Editing a minibinder against a Bacillales DUF7832 domain-containing protein

The target was a DUF7832 domain-containing protein from Bacillales.

Target sequence: MLLRFTFVGKLFYHTQKIQTIHPVIKEREDLLMTTIYDKAKYHYENFEEDLPRKQAYVHTGFFIGWLIDNDMVSEDFQKSYENLIAEFKQRKMTGPEVYEKTGGVLAKDMLNEEGNQFAMFYFDFETGEYRYHYLEAFDCEPSVYHVEDTWENYDHIKDWIDNEYEYWCEKNK

Starting binder: MNDPSLSPDERLRALAAAGYTGPELRAAFFSRSAPELAELLAEYKGEAPERLDRYYRAKGLIPDPNA

Co-folded model of the target and the binder:
């Protein structure tokens, strides 16, 4: 039986863009900005070498795949992207491909409560260790952006995320 | 070796102090070359070995002291 999910995260992405034009809104938009875990745009607009844009989606897309596999997405995300989520769970579509097709933004409103608590613990760039475990898991030559979107690579990083999730669950008991 | 005066995390903090934003900090981390990645990982391993050790014990790659 296939799981079904929907979401509307792209609205927050456009709201973040508007704040740079209106200084009065900046304080409220700064609070919304702290609710963004990552954007693929951050990466493909800042490539220092000639890379396919798809490589900007891989590291965060793998984490999104794990979130889908563990039912950590919001009800709205599940409803909005029901078919993409089903294809991911059947391994017909990768996490990076889902990330690209859902707009390339990972935001707090795409996750349920547990998903956000764990992402703040592990994925958040300022506080989480995901980026370091990603380095440990892969031969990132010449850079972190060179990890390929394969199911073998997803399964490998999933083992790291599973281990950190088990640690986090123990810590919160 | 060419040893900068800062650890990898100190370099990221220096980028933040120089006015780089969250997007630029993320891009700087992920654009690193393989030698810089090895240095960054070595500094992380020196500061936070317990989480890595937990993973490797779970995989049977290092001894479990309670086995």
């Amino acid at each position: 039986m296939l799981l079904r999910f929907t979401f509307v995260g792209k609205l927050f992405y456009h709201t973040q863009k508007i704040q740079t034009i209106h200084p009065v809104i900046k304080e409220r938009e700064d609070l919304l900005m702290t609710t963004i875990y990552d954007k693929a745009k951050y990466h493909y607009e800042n490539f220092e070498e000639d890379l396919p844009r798809k490589q900007a989606y891989v590291h965060t897309g793998f984490f999104i795949g794990w979130l889908i596999d563990n039912d950590m997405v919001s009800e709205d995300f599940q409803k909005s992207y029901e078919n993409l989520i089903a294809e991911f769970k059947q391994r017909k579509m990768t996490g990076p491909e889902v990330y690209e097709k859902t707009g390339g933004v990972l935001a707090k409103d795409m996750l349920n409560e547990e998903g956000n608590q764990f992402a703040m613990f592990y994925f958040d760039f300022e506080t989480g260790e995901y980026r370091y475990h990603y380095l440990e898991a892969f031969d990132c030559e010449p850079s972190v952006y060179h990890v390929e979107d394969t199911w073998e690579n997803y399964d490998h990083i999933k083992d790291w995320i599973d281990n950190e999730y088990e640690y986090w669950c123990e810590k919160n008991k | 070796m060419n040893d900068p005066s800062l650890s990898p995390d100190e370099r990221l903090r220096a980028l933040a102090a120089a006015g780089y934003t969250g997007p630029e900090l993320r891009a700087a981390f992920f654009s690193r070359s393989a030698p810089e990645l090895a240095e960054l990982l070595a500094e992380y391993k020196g500061e936070a070995p317990e989480r890595l050790d937990r993973y490797y014990r779970a995989k049977g790659l290092i001894p479990d002291p309670n086995a």

All structures and outcomes here were computed rather than measured, and real binding may differ.

1. Binding after K45R was predicted to be much stronger. In the binder's third helix, both lysine and arginine formed a salt bridge with target E136, so that contact did not explain the gain. The binder also shifted, bringing its P23 against target I36 and D38. This design became the current lead.

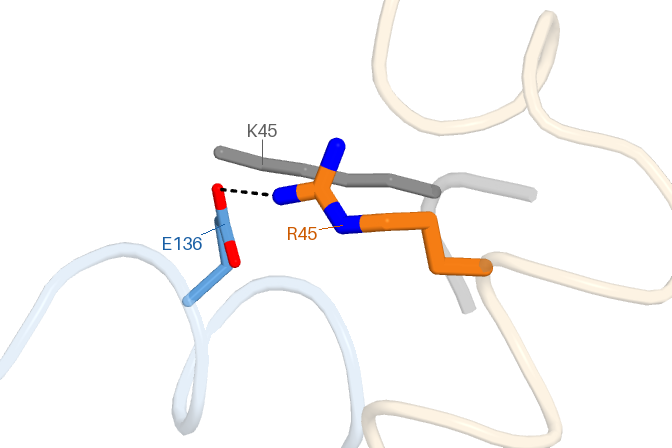
K45R beside target E136, with the old side chain gray, the new one orange and the target blue. Only one of the repeated predictions is pictured each time, with dashes for its possible hydrogen bonds; a bond that most other predictions lack is treated as absent in the text.

2. For Y44R with L52Y, the computed verdict was beneficial. In the third helix, R44 traded tyrosine's hydrogen bonds to target E129 and H133 for a salt bridge with E129. In the fourth, Y52 kept leucine's contacts with target E136 and W160, reached H133 and hydrogen-bonded to E129. A positive charge and a broader ring plausibly suited this acidic, aromatic patch, though neither was tested alone. Both joined the current lead.

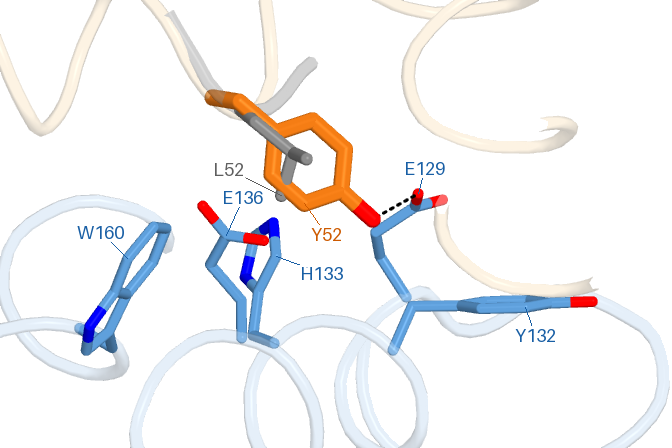
L52Y with target E129, Y132, H133, E136 and W160.

3. Following L41R and Y55F, predicted binding was reduced. In the third helix, R41 gained a salt bridge to target E136 but lost leucine's contact with Y132. In the fourth, F55 lay against target D159, W160 and N163, as tyrosine had. The lost hydrophobic contact may have mattered, but either edit could have been responsible. Neither was kept.

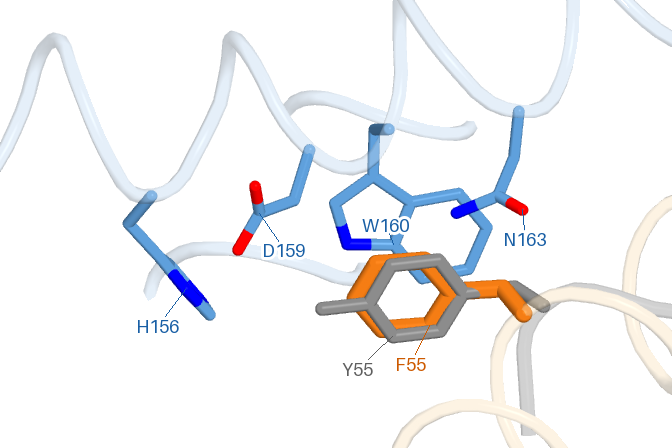
Y55F with target H156, D159, W160 and N163.

4. Binding after R45K and Y52L was expected to be much weaker. K45 still paired with target E136, while L52 retained E136 and W160 but no longer reached E129 or H133. These reversions undid parts of both earlier gains, so the cost could not be apportioned. The current lead stood.

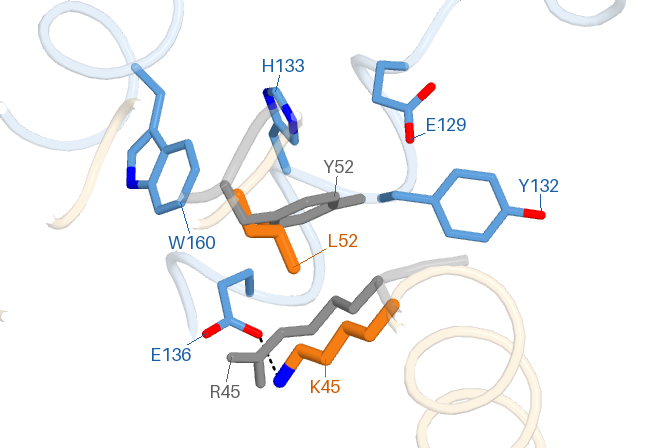
Y52L and R45K with target E129, Y132, H133, E136 and W160.

5. For A58R, the modelled effect was inconsequential. Alanine in the fourth helix had only grazed target N163, whereas arginine formed a salt bridge with E166. Ion pairs exposed to water often contribute little, which may have applied here. The edit was not adopted.

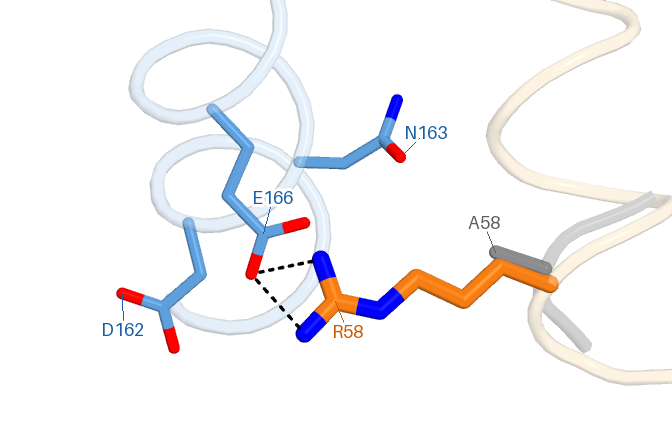
A58R with target D162, N163 and E166.

6. Following F29L and R44K, predicted binding was sharply reduced. F29, in the second helix, had nestled among target F125, R131, Y132 and L135, and R44 had paired with E129. The variant could not be placed reliably on the target, leaving no new contacts to interpret. Leucine may have underfilled the aromatic site, although lysine's shorter reach could also have contributed. Both were discarded.

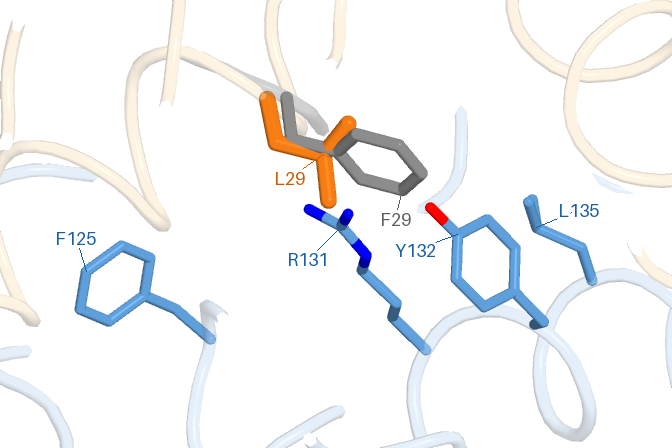
F29L with target F125, R131, Y132 and L135.

7. Binding after R26D and Y52L was computed to be weaker. R26, in the second helix, had formed a salt bridge with target D38 and a hydrogen bond to the backbone of F123. Aspartate hydrogen-bonded to target H43 and H59 instead, but put a negative charge near D38. Repulsion was a plausible cost, alongside L52's loss of target E129 and H133. The current lead was retained.

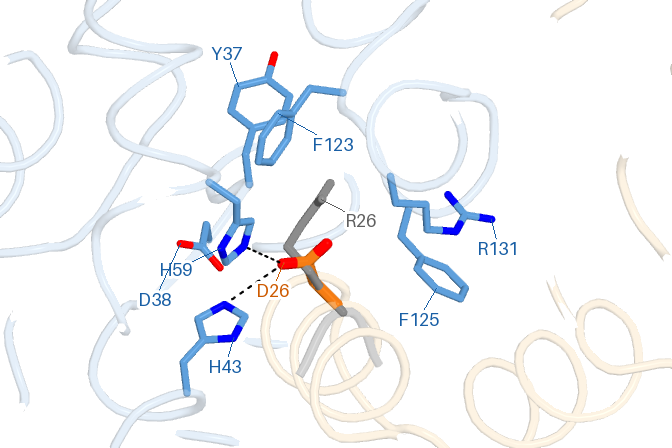
R26D with target Y37, D38, H43, H59, F123, F125 and R131.

8. For L40G with Y52L, the predicted verdict was strongly detrimental. L40 had only brushed target Y132, and glycine made no lasting contact, while L52 touched only W160. Glycine may have loosened the third helix, but the missing ring at position 52 confounded that reading. Neither edit was kept.

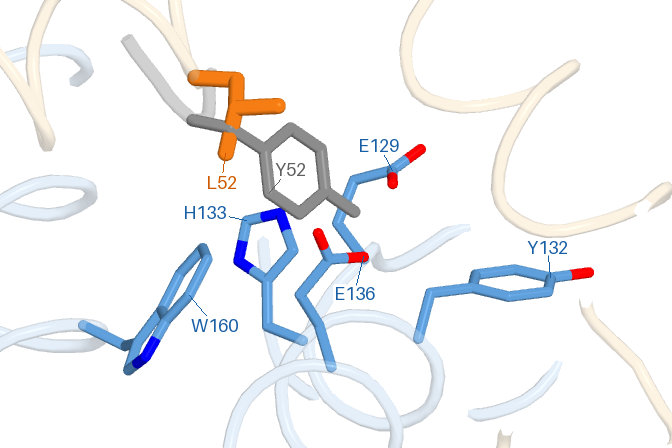
Y52L with target E129, Y132, H133, E136 and W160.

9. Following R51A and Y52H, modelled binding was greatly reduced. A51 kept the backbone hydrogen bond to target H133 but lost arginine's salt bridges with E129 and E164 and its contact with Y167. The smaller ring of H52 touched only target E136. Together they probably stripped too much from the fourth helix's grip, and both were dropped.

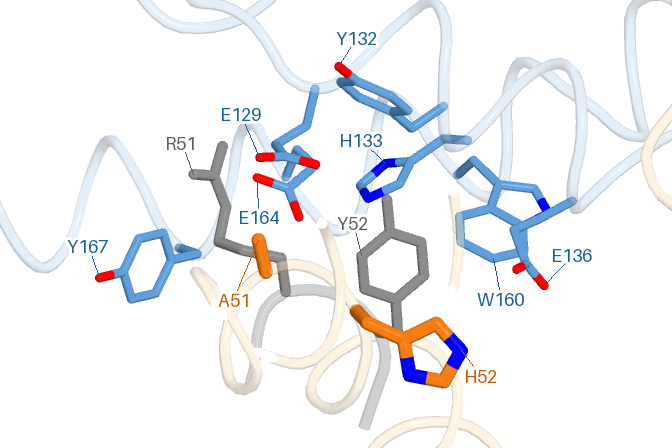
R51A and Y52H with target E129, Y132, H133, E136, W160, E164 and Y167.

10. Binding after E24L and F30V was predicted to be far weaker. In the second helix, L24 lost glutamate's contact with target Y42. F30 had sat among target H59, R131, V144 and Y145, whereas valine merely skimmed S143. Vacating that site seemed the likelier cause, though it was not isolated. The current lead stayed.

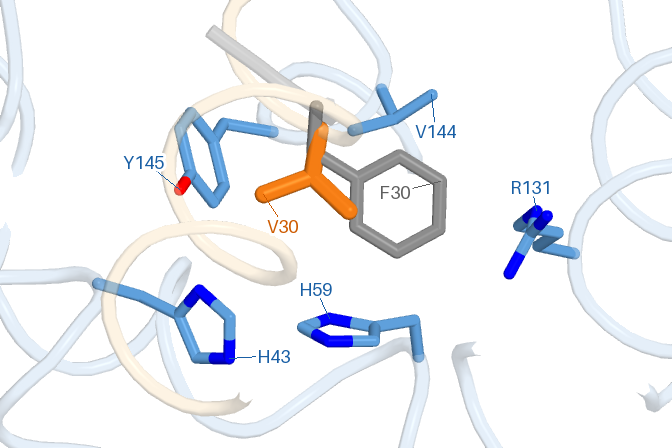
F30V with target H43, H59, R131, V144 and Y145.

11. For D9T with R32F, the computed verdict was beneficial. Position 9 lay in the binder's first helix and position 32 in a loop, and neither held a steady target contact before or after. The binder shifted, but the contacts offered no explanation for the gain. Both edits entered the current lead.

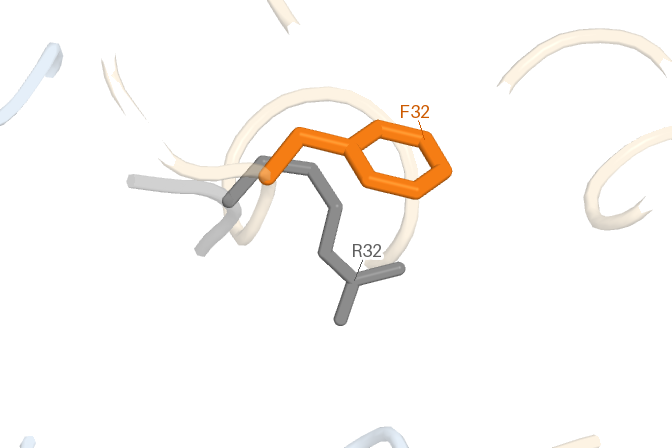
R32F, with no target residue close enough to draw.

12. Following E24Q and R45L, predicted binding was essentially unaltered. Q24 rested on target Y42, as glutamate had. L45 gave up the salt bridge and made only glancing contact with target E136. This suggested that the ion pair was dispensable here, and that arginine's earlier advantage over lysine had another source. The edits were not carried forward.

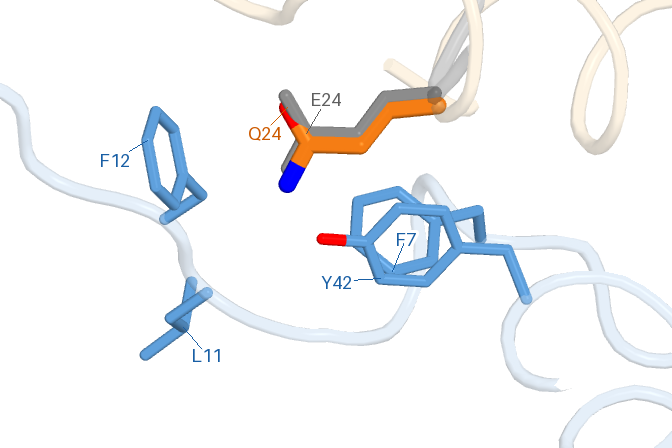
E24Q with target F7, L11, F12 and Y42.

13. Binding after Y20A and Y52F was expected to be about the same. Loop position 20 had no persistent target contact either way. F52 lost tyrosine's contacts with target E129 and W160, but lay against Y132, H133 and E136. Given the setbacks in variants carrying leucine or histidine there, a large ring seemed more important than the hydroxyl. The current lead was unchanged.

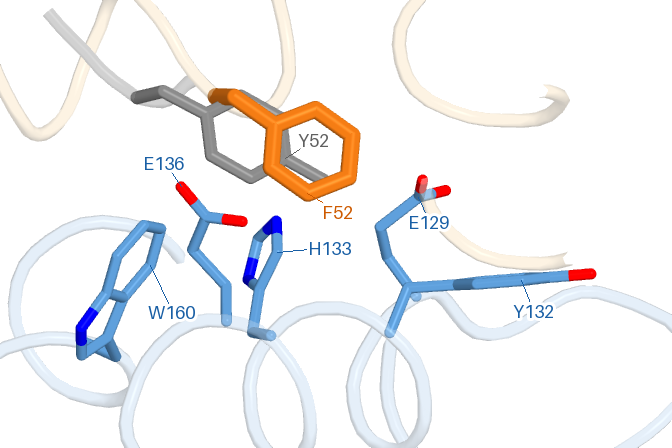
Y52F with target E129, Y132, H133, E136 and W160.

14. For S31K with L37F, the modelled effect was inconsequential. In the second helix, serine had just touched target N46, while K31 leaned on it and paired with E48. In the third, F37 added target V144 to leucine's contact with L135. Losses elsewhere, including binder F30 against target R131, may have offset these additions. Neither edit was adopted.

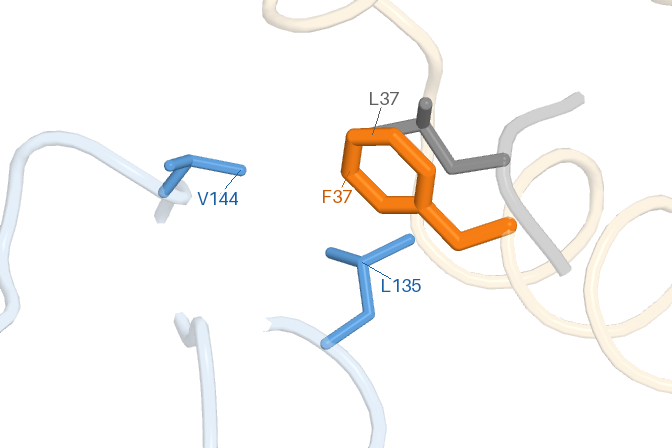
L37F with target L135 and V144.

15. Following L40D and L41Q, predicted binding was sharply reduced. D40 hydrogen-bonded to target Y132, which leucine had hardly touched. Q41 kept the contacts with target Y132 and L135 and added hydrogen bonds to E136 and the Y132 backbone. These bonds may not have repaid the cost of removing water from polar groups, and the shifted binder also lost its R54 salt bridge to target E170. Both leucines stayed.

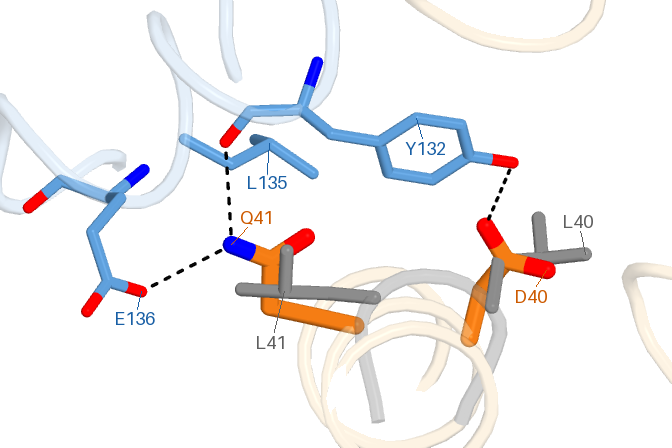
L41Q and L40D with target Y132, L135 and E136.

16. Binding after L37Y was computed to be weaker. Like phenylalanine, tyrosine added target V144 to the L135 contact, while binder F30 lost target R131 and binder R44 lost packing against target E129. Its hydroxyl may have suited this nonpolar patch poorly, or S31K may have masked a similar cost for phenylalanine. Leucine was retained.

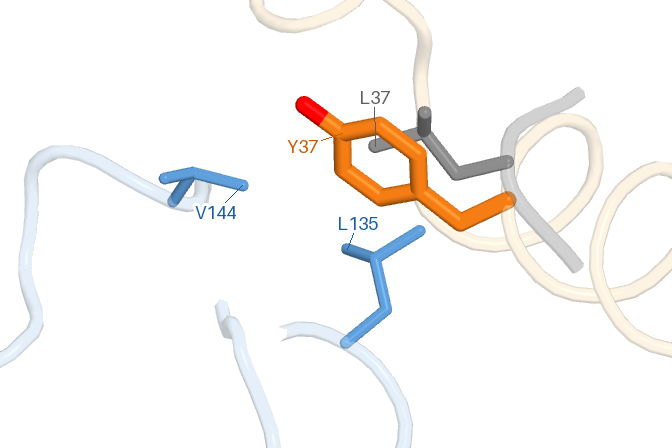
L37Y with target L135 and V144.

17. For P23I, the predicted verdict was inconsequential. In the second helix, isoleucine kept proline's contacts with target I36, D38 and Y42 and added Y37 and K39, while binder L12 lost target F125. The wider footprint brought no evident net gain, and proline stayed.

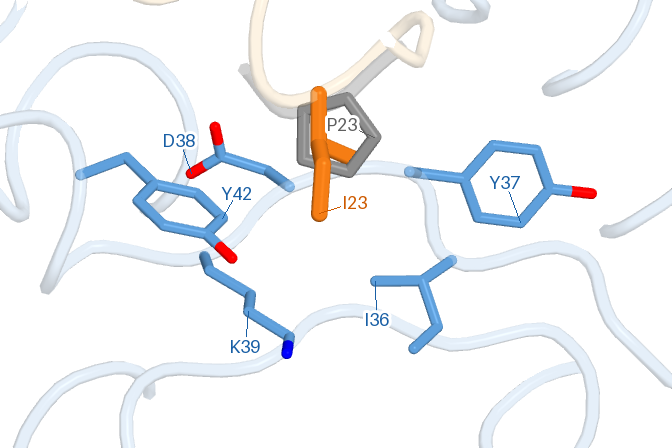
P23I with target I36, Y37, D38, K39 and Y42.

The best design overall came from trial 11 and carried D9T, R32F, Y44R, K45R and L52Y. It was predicted to bind far better than the start, with a confidently modelled interface.

Final binder: MNDPSLSPTERLRALAAAGYTGPELRAAFFSFSAPELAELLAERRGEAPERYDRYYRAKGLIPDPNA

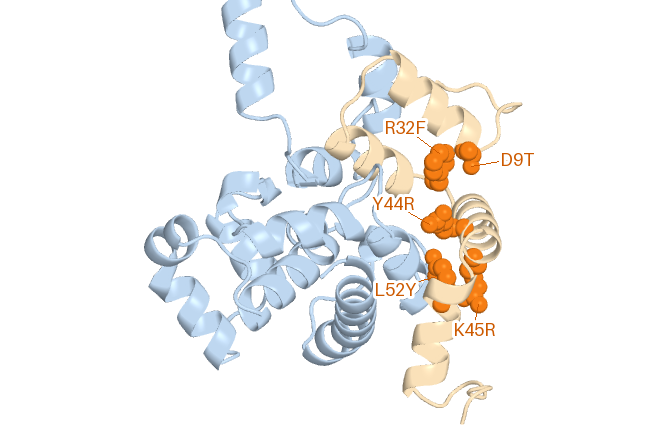
The final complex, with the target pale blue, the binder pale orange and side chains that differ from the start as orange spheres.

Although most evidence came from paired edits, the predictions favored a hydrophobic center flanked by positive charges. In the binder, that meant phenylalanines at 29 and 30, against target F125, Y132, V144 and Y145, and leucines at 37 and 41, against target L135. Binder position 52 suited tyrosine or phenylalanine beside target H133 and E136. Arginines at binder positions 26, 44 and 51 faced target D38, E129 and E164, while at 45 arginine outperformed lysine and leucine appeared tolerable. Binder Y55 and Y56 covered target W160, though their importance was not isolated.

The predictions argued against shrinking binder residues 29, 30, 51 or 52, placing an acid near target D38, or replacing leucines 40 and 41 with polar residues or, at 40, glycine. Tyrosine at binder position 37 was also disfavored, and extra contacts from positions 23, 31 and 58 offered no clear predicted benefit.